# Mutational analysis of a minibinder against a sigma factor 70 region 4 protein

The target is an RNA polymerase sigma factor 70 region 4 type 2 domain-containing protein from Betaproteobacteria.

Target sequence, possibly one domain of the protein: MHQKQFLAALEACLAALPANTARAFLLREHLGMETGEICKDLGITPTHCWVLLYRARMALRLCLETNWFRK

Starting minibinder: SLKDIKKLRKLVKKLRAIKGKNWQKKIQKTAKKIIKVVKKILKAGVSKAQKRVIKFILKRLNILRTQKLTYEEAQNLAEQIYYAVMIYFPLPGS

Here is the predicted structure of the unmutated complex.
């Protein structure tokens, strides 16, 4: 059973991301912030916020496929 | 379909937020709804990676539906389901 291990794996994967990429993801998904709020907090445009969130999801998917789901 | 993915995302957000009196019954009820939507998404076709995540999600949903859990254990499973959905089933432009 990998219940607690999955969230630990996710945390490790987040730690490996560029800081603003991880922060944008956490502001959106952990804190529930809307795009405008994230942009204001990070000092970025909505387009840049979208890029960071996309990059976070792609990087997290790759990391989890390698380190949790094992291909 | 996009409609089913929107419903899935709404339901996992709801599952994660369940608290207070009757949390166990509410979690079981919501888990049943998520199982239905996940099976519909699977039938419509998914990537190999998404299929793996669906198996992961369904196993945890079945635990939530059938087993006696503490609130902490149920929250932990709901969090795993939530992040798996948010990472693997994004909406366009979000």
């Amino acid at each position: 059973m990998h219940q607690k291990q999955f969230l630990a794996a996710l945390e490790a994967c987040l730690a490996a991301l560029p800081a603003n990429t991880a922060r944008a993801f956490l502001l959106r998904e952990h804190l529930g912030m809307e795009t405008g709020e994230i942009c204001k907090d990070l000092g970025i445009t909505p387009t840049h916020c979208w890029v960071l969130l996309y990059r976070a999801r792609m990087a997290l998917r790759l990391c989890l496929e390698t380190n949790w789901f094992r291909k | 379909s996009l409609k089913d993915i929107k419903k899935l995302r709404k339901l996992v957000k709801k599952l994660r937020a369940i608290k207070g009196k009757n949390w166990q019954k509410k979690i079981q009820k919501t888990a049943k709804k998520i199982i239905k939507v996940v099976k519909k998404i699977l039938k419509a076709g998914v990537s190999k990676a998404q299929k793996r995540v669906i198996k992961f999600i369904l196993k945890r949903l079945n635990i939530l539906r059938t087993q006696k859990l503490t609130y902490e254990e149920a929250q932990n499973l709901a969090e795993q389901i939530y992040y798996a959905v948010m990472i693997y089933f994004p909406l366009p432009g979000s």

All structures and binding effects described here are computed rather than measured, and they may be mistaken.

## Step 1: R60Q

The R60Q mutation gives a predicted gain over the starting design. Arg60, in helix 3 of the binder, only grazes target Trp68, and the glutamine that replaces it makes no consistent contact with the target. No new interaction accounts for the gain, although a neutral side chain may be easier to accommodate than a long, charged one at the rim of the interface. This variant becomes the current lead.

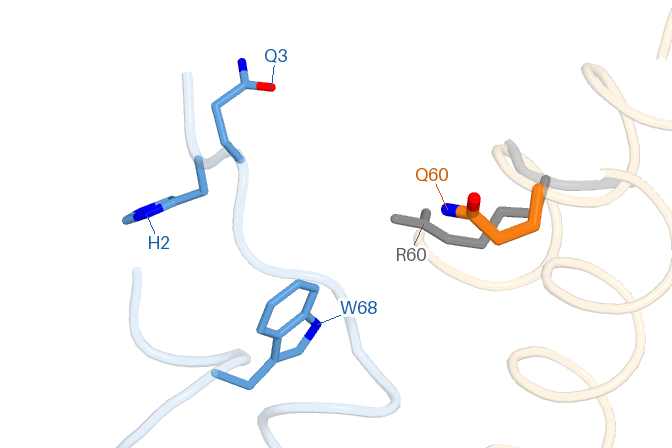
R60Q near target His2, Gln3 and Trp68, with the old side chain in gray, the new one in orange and the target's residues in blue. Throughout, dashed lines are the polar contacts of just the one model drawn; some don't hold up in repeat predictions, and the text doesn't count them.

## Step 2: N76D

N76D underperforms the current lead in silico. Asn76, in binder helix 4, forms a hydrogen bond with target Gln5, whereas aspartate only brushes Gln5 and Leu7. Binder Ile87 also loses its packing against target Arg61. The two side chains have nearly the same shape, but aspartate is charged and lacks the amide's hydrogen bond donor, which may be why the link to Gln5 disappears. Asn76 is retained.

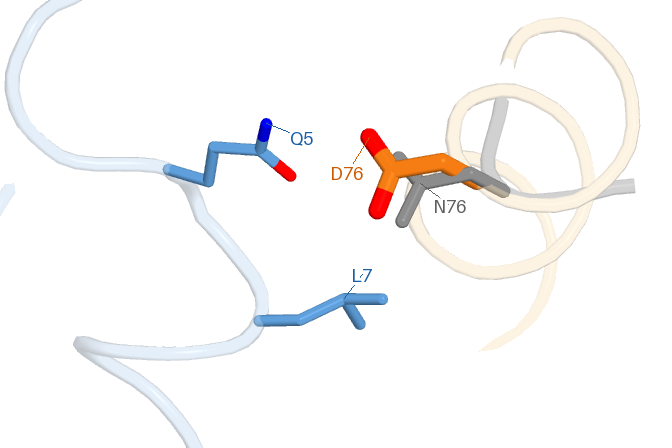
N76D with target Gln5 and Leu7.

## Step 3: A78K

With A78K, the binder is predicted to bind better. Neither alanine nor lysine at this helix 4 position has a persistent contact with the target. The one new interaction lies at the binder's C-terminus, where the backbone of Ser94 forms a hydrogen bond with target Arg28. Any benefit is therefore likely to be indirect, and the contacts do not show how the lysine produces it. The current lead is now R60Q/A78K.

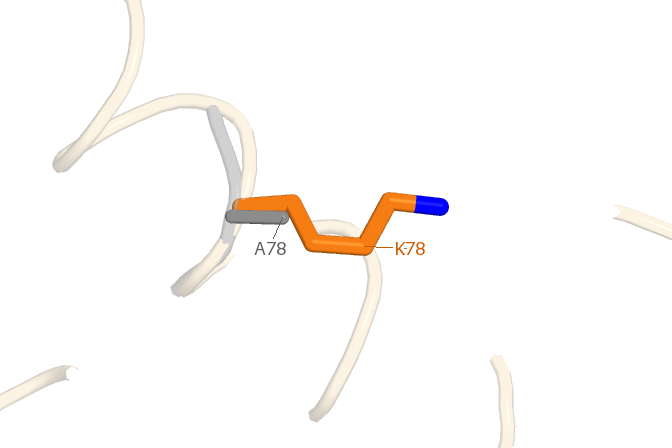
A78K, with no target residue near enough to be drawn.

## Step 4: A84L

Introducing A84L is computed to be unfavorable. Ala84 in binder helix 4 rests against target Phe6, and leucine does the same. The surroundings change, however: binder Tyr83 gains contact with Phe6, while binder Phe56 loses its packing against both Phe6 and Phe69 of the target. The larger side chain appears to crowd an aromatic cluster that already fits around a methyl group, so that extra hydrophobic bulk disrupts existing packing. The mutation is discarded.

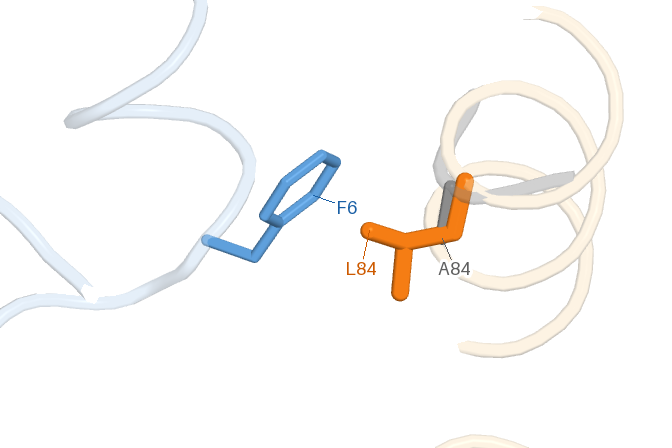
A84L with target Phe6.

## Step 5: F56Y

F56Y produces a large predicted loss. Phe56 projects from binder helix 3 into an aromatic patch formed by target Phe6, Trp68 and Phe69. Tyrosine keeps the contacts with Phe6 and Trp68 but no longer engages Phe69, and its hydroxyl forms no hydrogen bond with the target. A plausible explanation is that the added polar group is costly to bury and shifts the ring from its preferred position. Phe56 stays in the current lead.

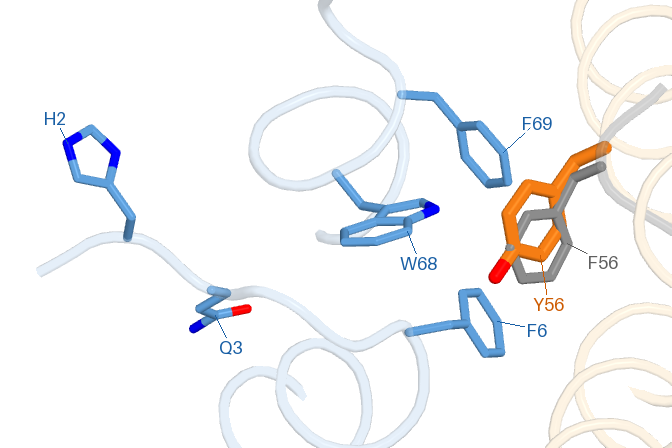
F56Y with target His2, Gln3, Phe6, Trp68 and Phe69.

## Step 6: Q80K

The Q80K variant is predicted to bind much worse. In the current lead, Gln80 of binder helix 4 lies against target Phe6 and Leu7. Lysine preserves that packing, extends it to target Gln3 and forms hydrogen bonds with the backbone of target His2 and Gln3. These additions do not explain the outcome. The cost of holding a positive charge beside nonpolar residues may outweigh them, or the site may depend on the particular shape of glutamine. Gln80 is kept.

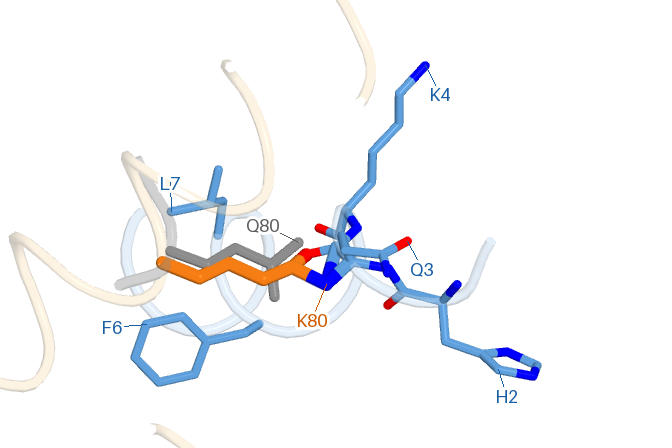
Q80K with target His2, Gln3, Lys4, Phe6 and Leu7.

## Step 7: Y83F

A predicted loss follows the Y83F mutation. Tyr83 in binder helix 4 packs against target Leu10, Phe25 and Glu29, and phenylalanine contacts the same residues. Elsewhere, the hydrogen bond between the backbone of binder Ser94 and target Arg28 disappears. Because only the hydroxyl is removed, the result suggests that this group suits a site where nonpolar residues meet polar ones, although the ring's packing gives no direct explanation. The current lead keeps its tyrosine.

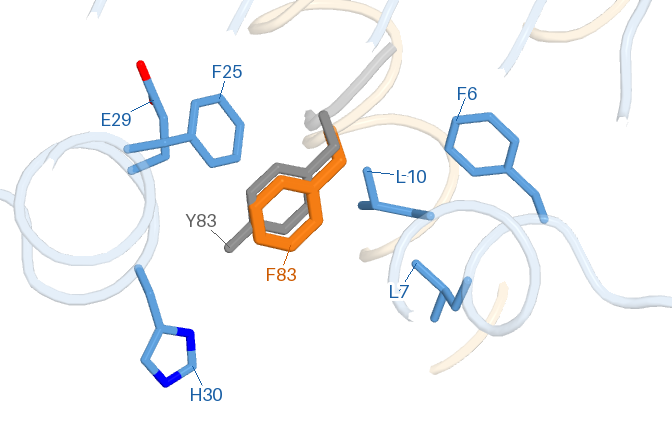
Y83F with target Phe6, Leu7, Leu10, Phe25, Glu29 and His30.

## Step 8: P90L

P90L is computed to be strongly unfavorable. Pro90 lies in the loop that follows binder helix 4 and contacts target Arg57. The leucine variant cannot be placed on the target with confidence, so its contacts cannot be interpreted. Proline restricts backbone rotation, and it may help direct the binder's tail along the target in a way that leucine cannot. The mutation is not carried forward.

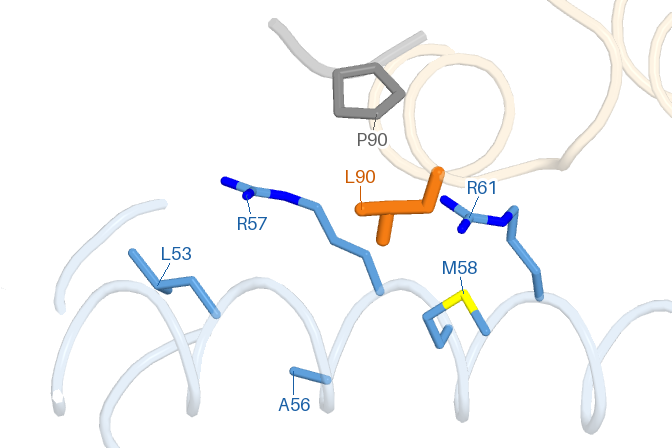
P90L, with the variant superimposed on the pose of the earlier design, beside target Leu53, Ala56, Arg57, Met58 and Arg61.

## Step 9: Y88F

The Y88F variant outperforms the current lead in silico. Tyr88, in binder helix 4, packs against target Arg61, Glu65 and Phe69 and forms a hydrogen bond with Glu65. Phenylalanine gives up that bond, keeps the packing and also reaches target Leu64. Nearby, binder Ala49 comes into contact with Glu65 and binder Pro90 with Arg61, while the salt bridge between binder Arg52 and Glu65 is lost.

The exchange suggests that close nonpolar packing is worth more here than the polar links to Glu65. Arginine and glutamate both have aliphatic stems, which can join leucine and phenylalanine in lining a site for an aromatic ring. The current lead becomes R60Q/A78K/Y88F.

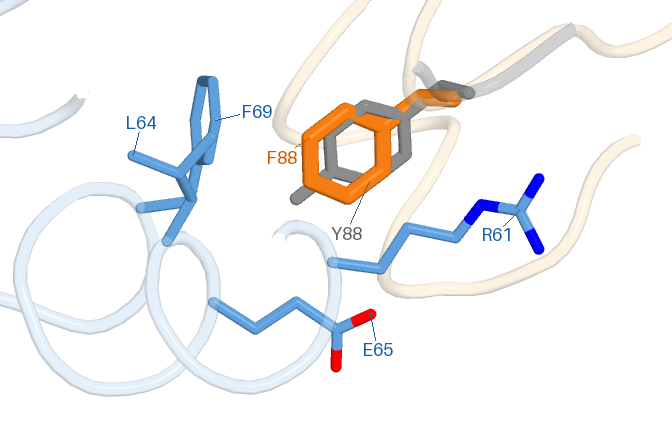
Y88F with target Arg61, Leu64, Glu65 and Phe69.

## Step 10: G93I

For G93I, the predicted loss is large. Gly93, in the binder's C-terminal loop, makes only a glancing contact with target Trp50, and isoleucine has no stable target contact at all. The neighboring binder residue, Ser94, loses its backbone hydrogen bond to target Arg28. Glycine can adopt backbone angles that are difficult for a β-branched residue, and the tail may need that freedom to reach the target. Gly93 remains.

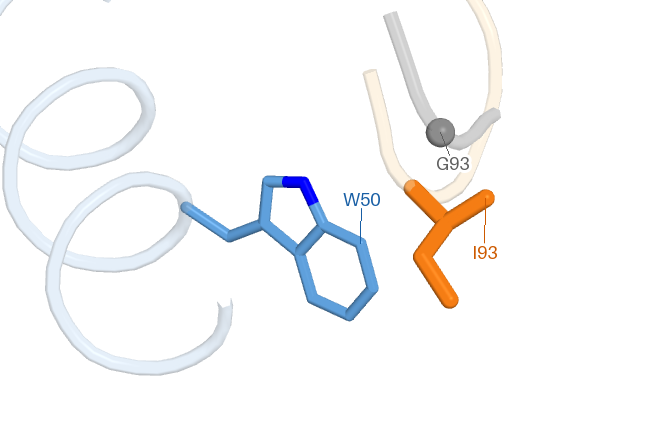
G93I with target Trp50.

## Step 11: E79S

The binder is predicted to bind worse with E79S. Glu79 in binder helix 4 lies against target Leu7, as does serine, and the variant adds a hydrogen bond from binder Arg16 to the backbone of target His30. The contacts thus leave the loss unexplained. Serine may cover less of Leu7 than the longer glutamate, and it is generally less favorable in a helix. The current lead is unchanged.

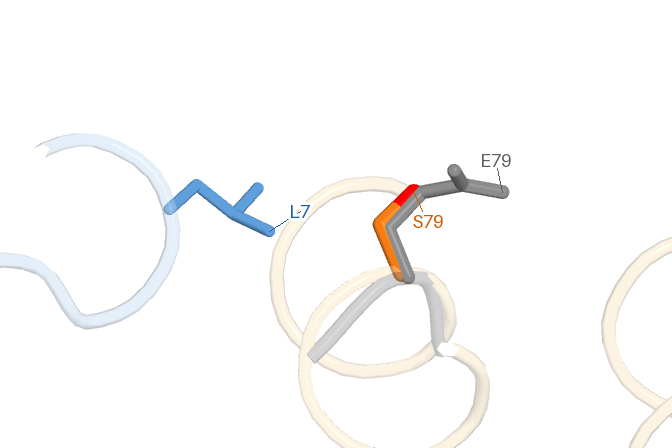
E79S with target Leu7.

## Step 12: F88E

F88E is computed to be unfavorable. Binder Phe88 contacts target Arg61, Leu64, Glu65 and Phe69, but glutamate reaches only Arg61. The packing of binder Ala49 on Glu65 and of binder Pro90 on Arg61 is lost, together with a hydrogen bond between the backbone of binder Ile87 and Arg61. The salt bridge from binder Arg52 to Glu65 returns but apparently does not compensate. A carboxylate seems a poor substitute for the ring, even with a target arginine beside it, and Phe88 is retained.

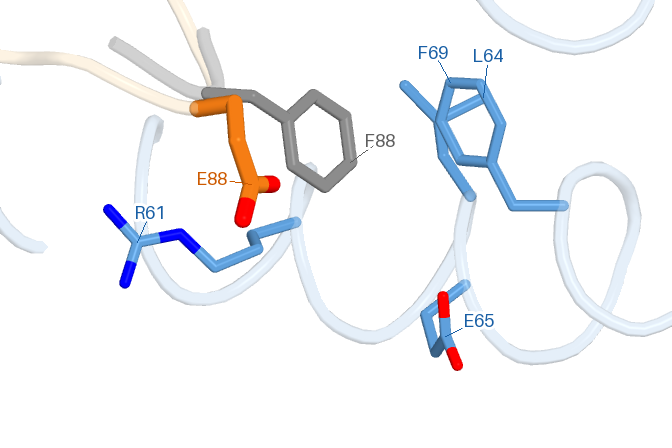
F88E with target Arg61, Leu64, Glu65 and Phe69.

## Step 13: F88N

F88N underperforms the current lead in silico. In place of the ring's broad packing, asparagine makes only marginal contact with target Arg61 and Phe69. Binder Ala49, Ile87 and Pro90 lose the same interactions as with glutamate, while binder Arg52 regains its salt bridge to target Glu65 and Ile87 picks up target Leu64.

Since a neutral polar residue also gives a predicted loss, charge alone is unlikely to explain the glutamate result. The order at position 88, with phenylalanine ahead of tyrosine, glutamate and asparagine, points to a preference for a large, fully nonpolar side chain. Phe88 stays.

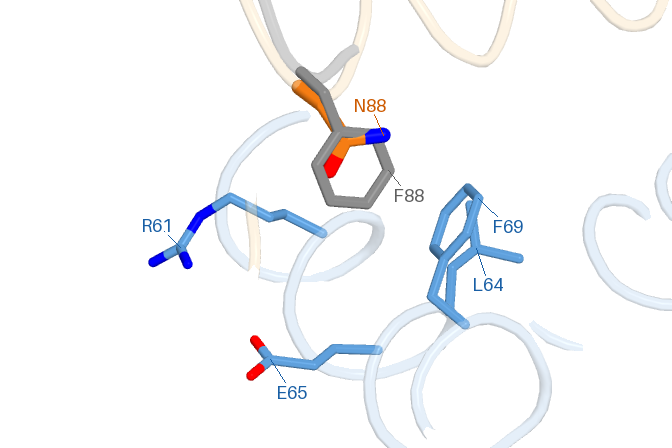
F88N with target Arg61, Leu64, Glu65 and Phe69.

## Step 14: G93V

The G93V variant is predicted to bind far worse. Valine forms no lasting target contact to replace the faint one between binder Gly93 and target Trp50, and the backbone of binder Ser94 again loses its hydrogen bond to target Arg28. Valine is smaller than isoleucine yet has the same effect, which fits a backbone constraint imposed by β-branching, or a lack of room for either side chain. Glycine is kept.

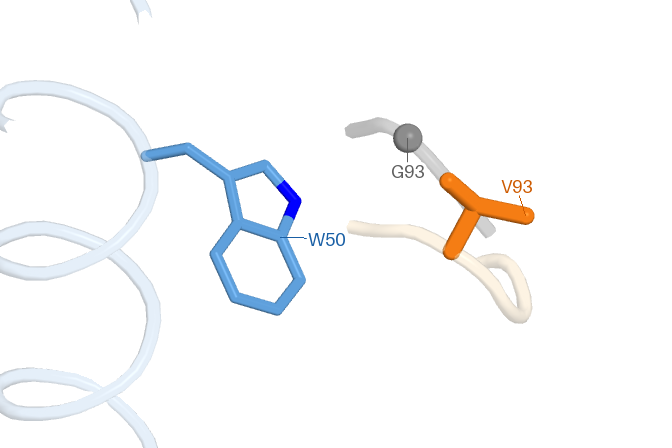
G93V with target Trp50.

## Step 15: I63V

I63V leaves predicted binding essentially unchanged. Neither isoleucine nor valine at this position in binder helix 3 makes regular contact with the target. The mutation removes a single carbon while preserving a branched, nonpolar side chain, a conservative change that the design appears to tolerate. With no advantage to the variant, the current lead keeps Ile63.

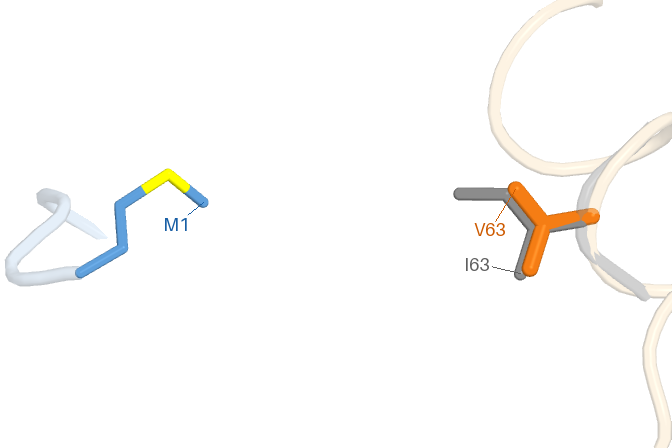
I63V with target Met1.

## Step 16: Q80L

Q80L results in a large predicted loss. Binder Gln80 packs against target Phe6 and Leu7, whereas leucine contacts Gln3 and Phe6 and loses Leu7. Binder Leu77 also comes to rest on target Gln3. Leucine is uncharged, so the charge of lysine cannot be a general explanation for the sensitivity of this position. Both results are consistent with a site suited to the length and neutral, polar tip of glutamine, although the contacts do not establish this. Gln80 is retained.

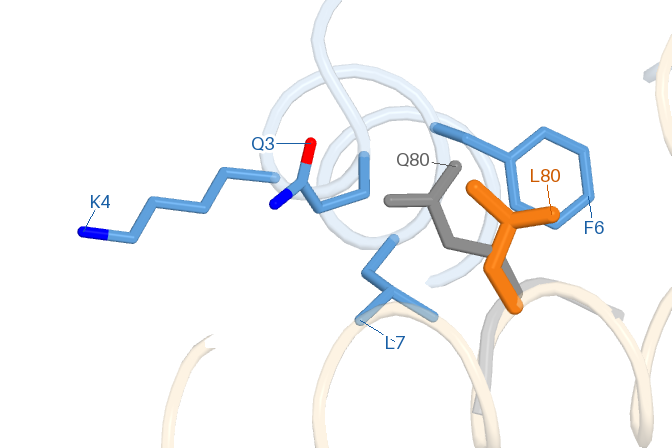
Q80L with target Gln3, Lys4, Phe6 and Leu7.

## Step 17: E73S

The computed effect of E73S is neutral. Position 73, in binder helix 4, has no sustained contact with the target as either glutamate or serine. Shortening the side chain and removing its charge therefore disturbs no evident interaction across the interface. The mutation is not adopted.

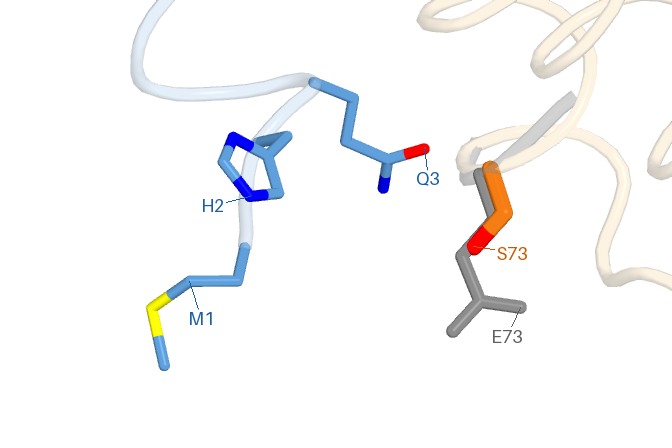
E73S with target Met1, His2 and Gln3.

## Final design: R60Q/A78K/Y88F

The best design overall carries R60Q/A78K/Y88F. It is predicted to bind far better than the starting minibinder, and its interface is modelled with confidence. Of these mutations, only Y88F places a side chain in steady contact with the target.

Final sequence: SLKDIKKLRKLVKKLRAIKGKNWQKKIQKTAKKIIKVVKKILKAGVSKAQKRVIKFILKQLNILRTQKLTYEEAQNLKEQIYYAVMIFFPLPGS

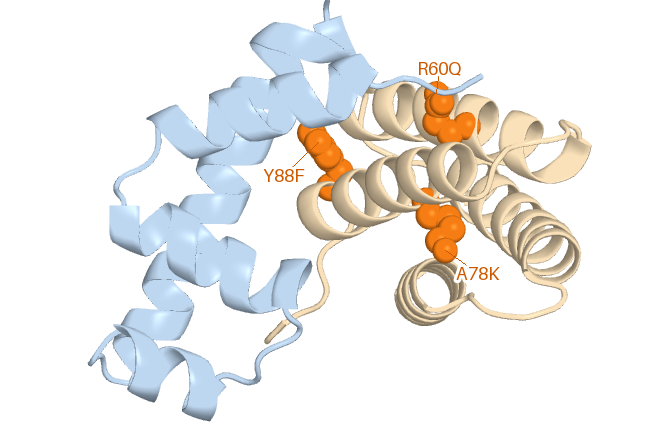
The final complex, with the target in pale blue, the binder in pale orange and the side chains changed by R60Q/A78K/Y88F as orange spheres.

## What the predictions favor for this target

The predictions favor a closely fitted nonpolar core built on binder helices 3 and 4. Phenylalanine is preferred at binder position 56, against target Phe6, Trp68 and Phe69, and at position 88, against target Arg61, Leu64, Glu65 and Phe69. Position 83 instead favors tyrosine, whose ring lies on target Leu10, Phe25 and Glu29 and which forms a hydrogen bond with target His30 in the final model. Binder position 84 favors a small alanine beside target Phe6.

Around this core, the models prefer binder Gln80 against target Phe6 and Leu7, Glu79 against Leu7, and Asn76 over aspartate. In the tail they favor Pro90 and Gly93, which probably position the backbone of binder Ser94 for hydrogen bonds with target Arg28 and Arg57. Gln60 and Lys78 are favored for reasons that remain unclear. Other binder contacts are present but were not varied: Ile87 on target Phe25, Leu60 and Arg61, Val53 on target Phe69, and Arg16, Tyr82 and Met86 around target Glu29.

The predictions argue against polar groups at binder positions 56 and 88, removal of the hydroxyl at 83, added bulk at 84, lysine or leucine at 80, serine at 79, leucine at 90 and β-branched residues at 93.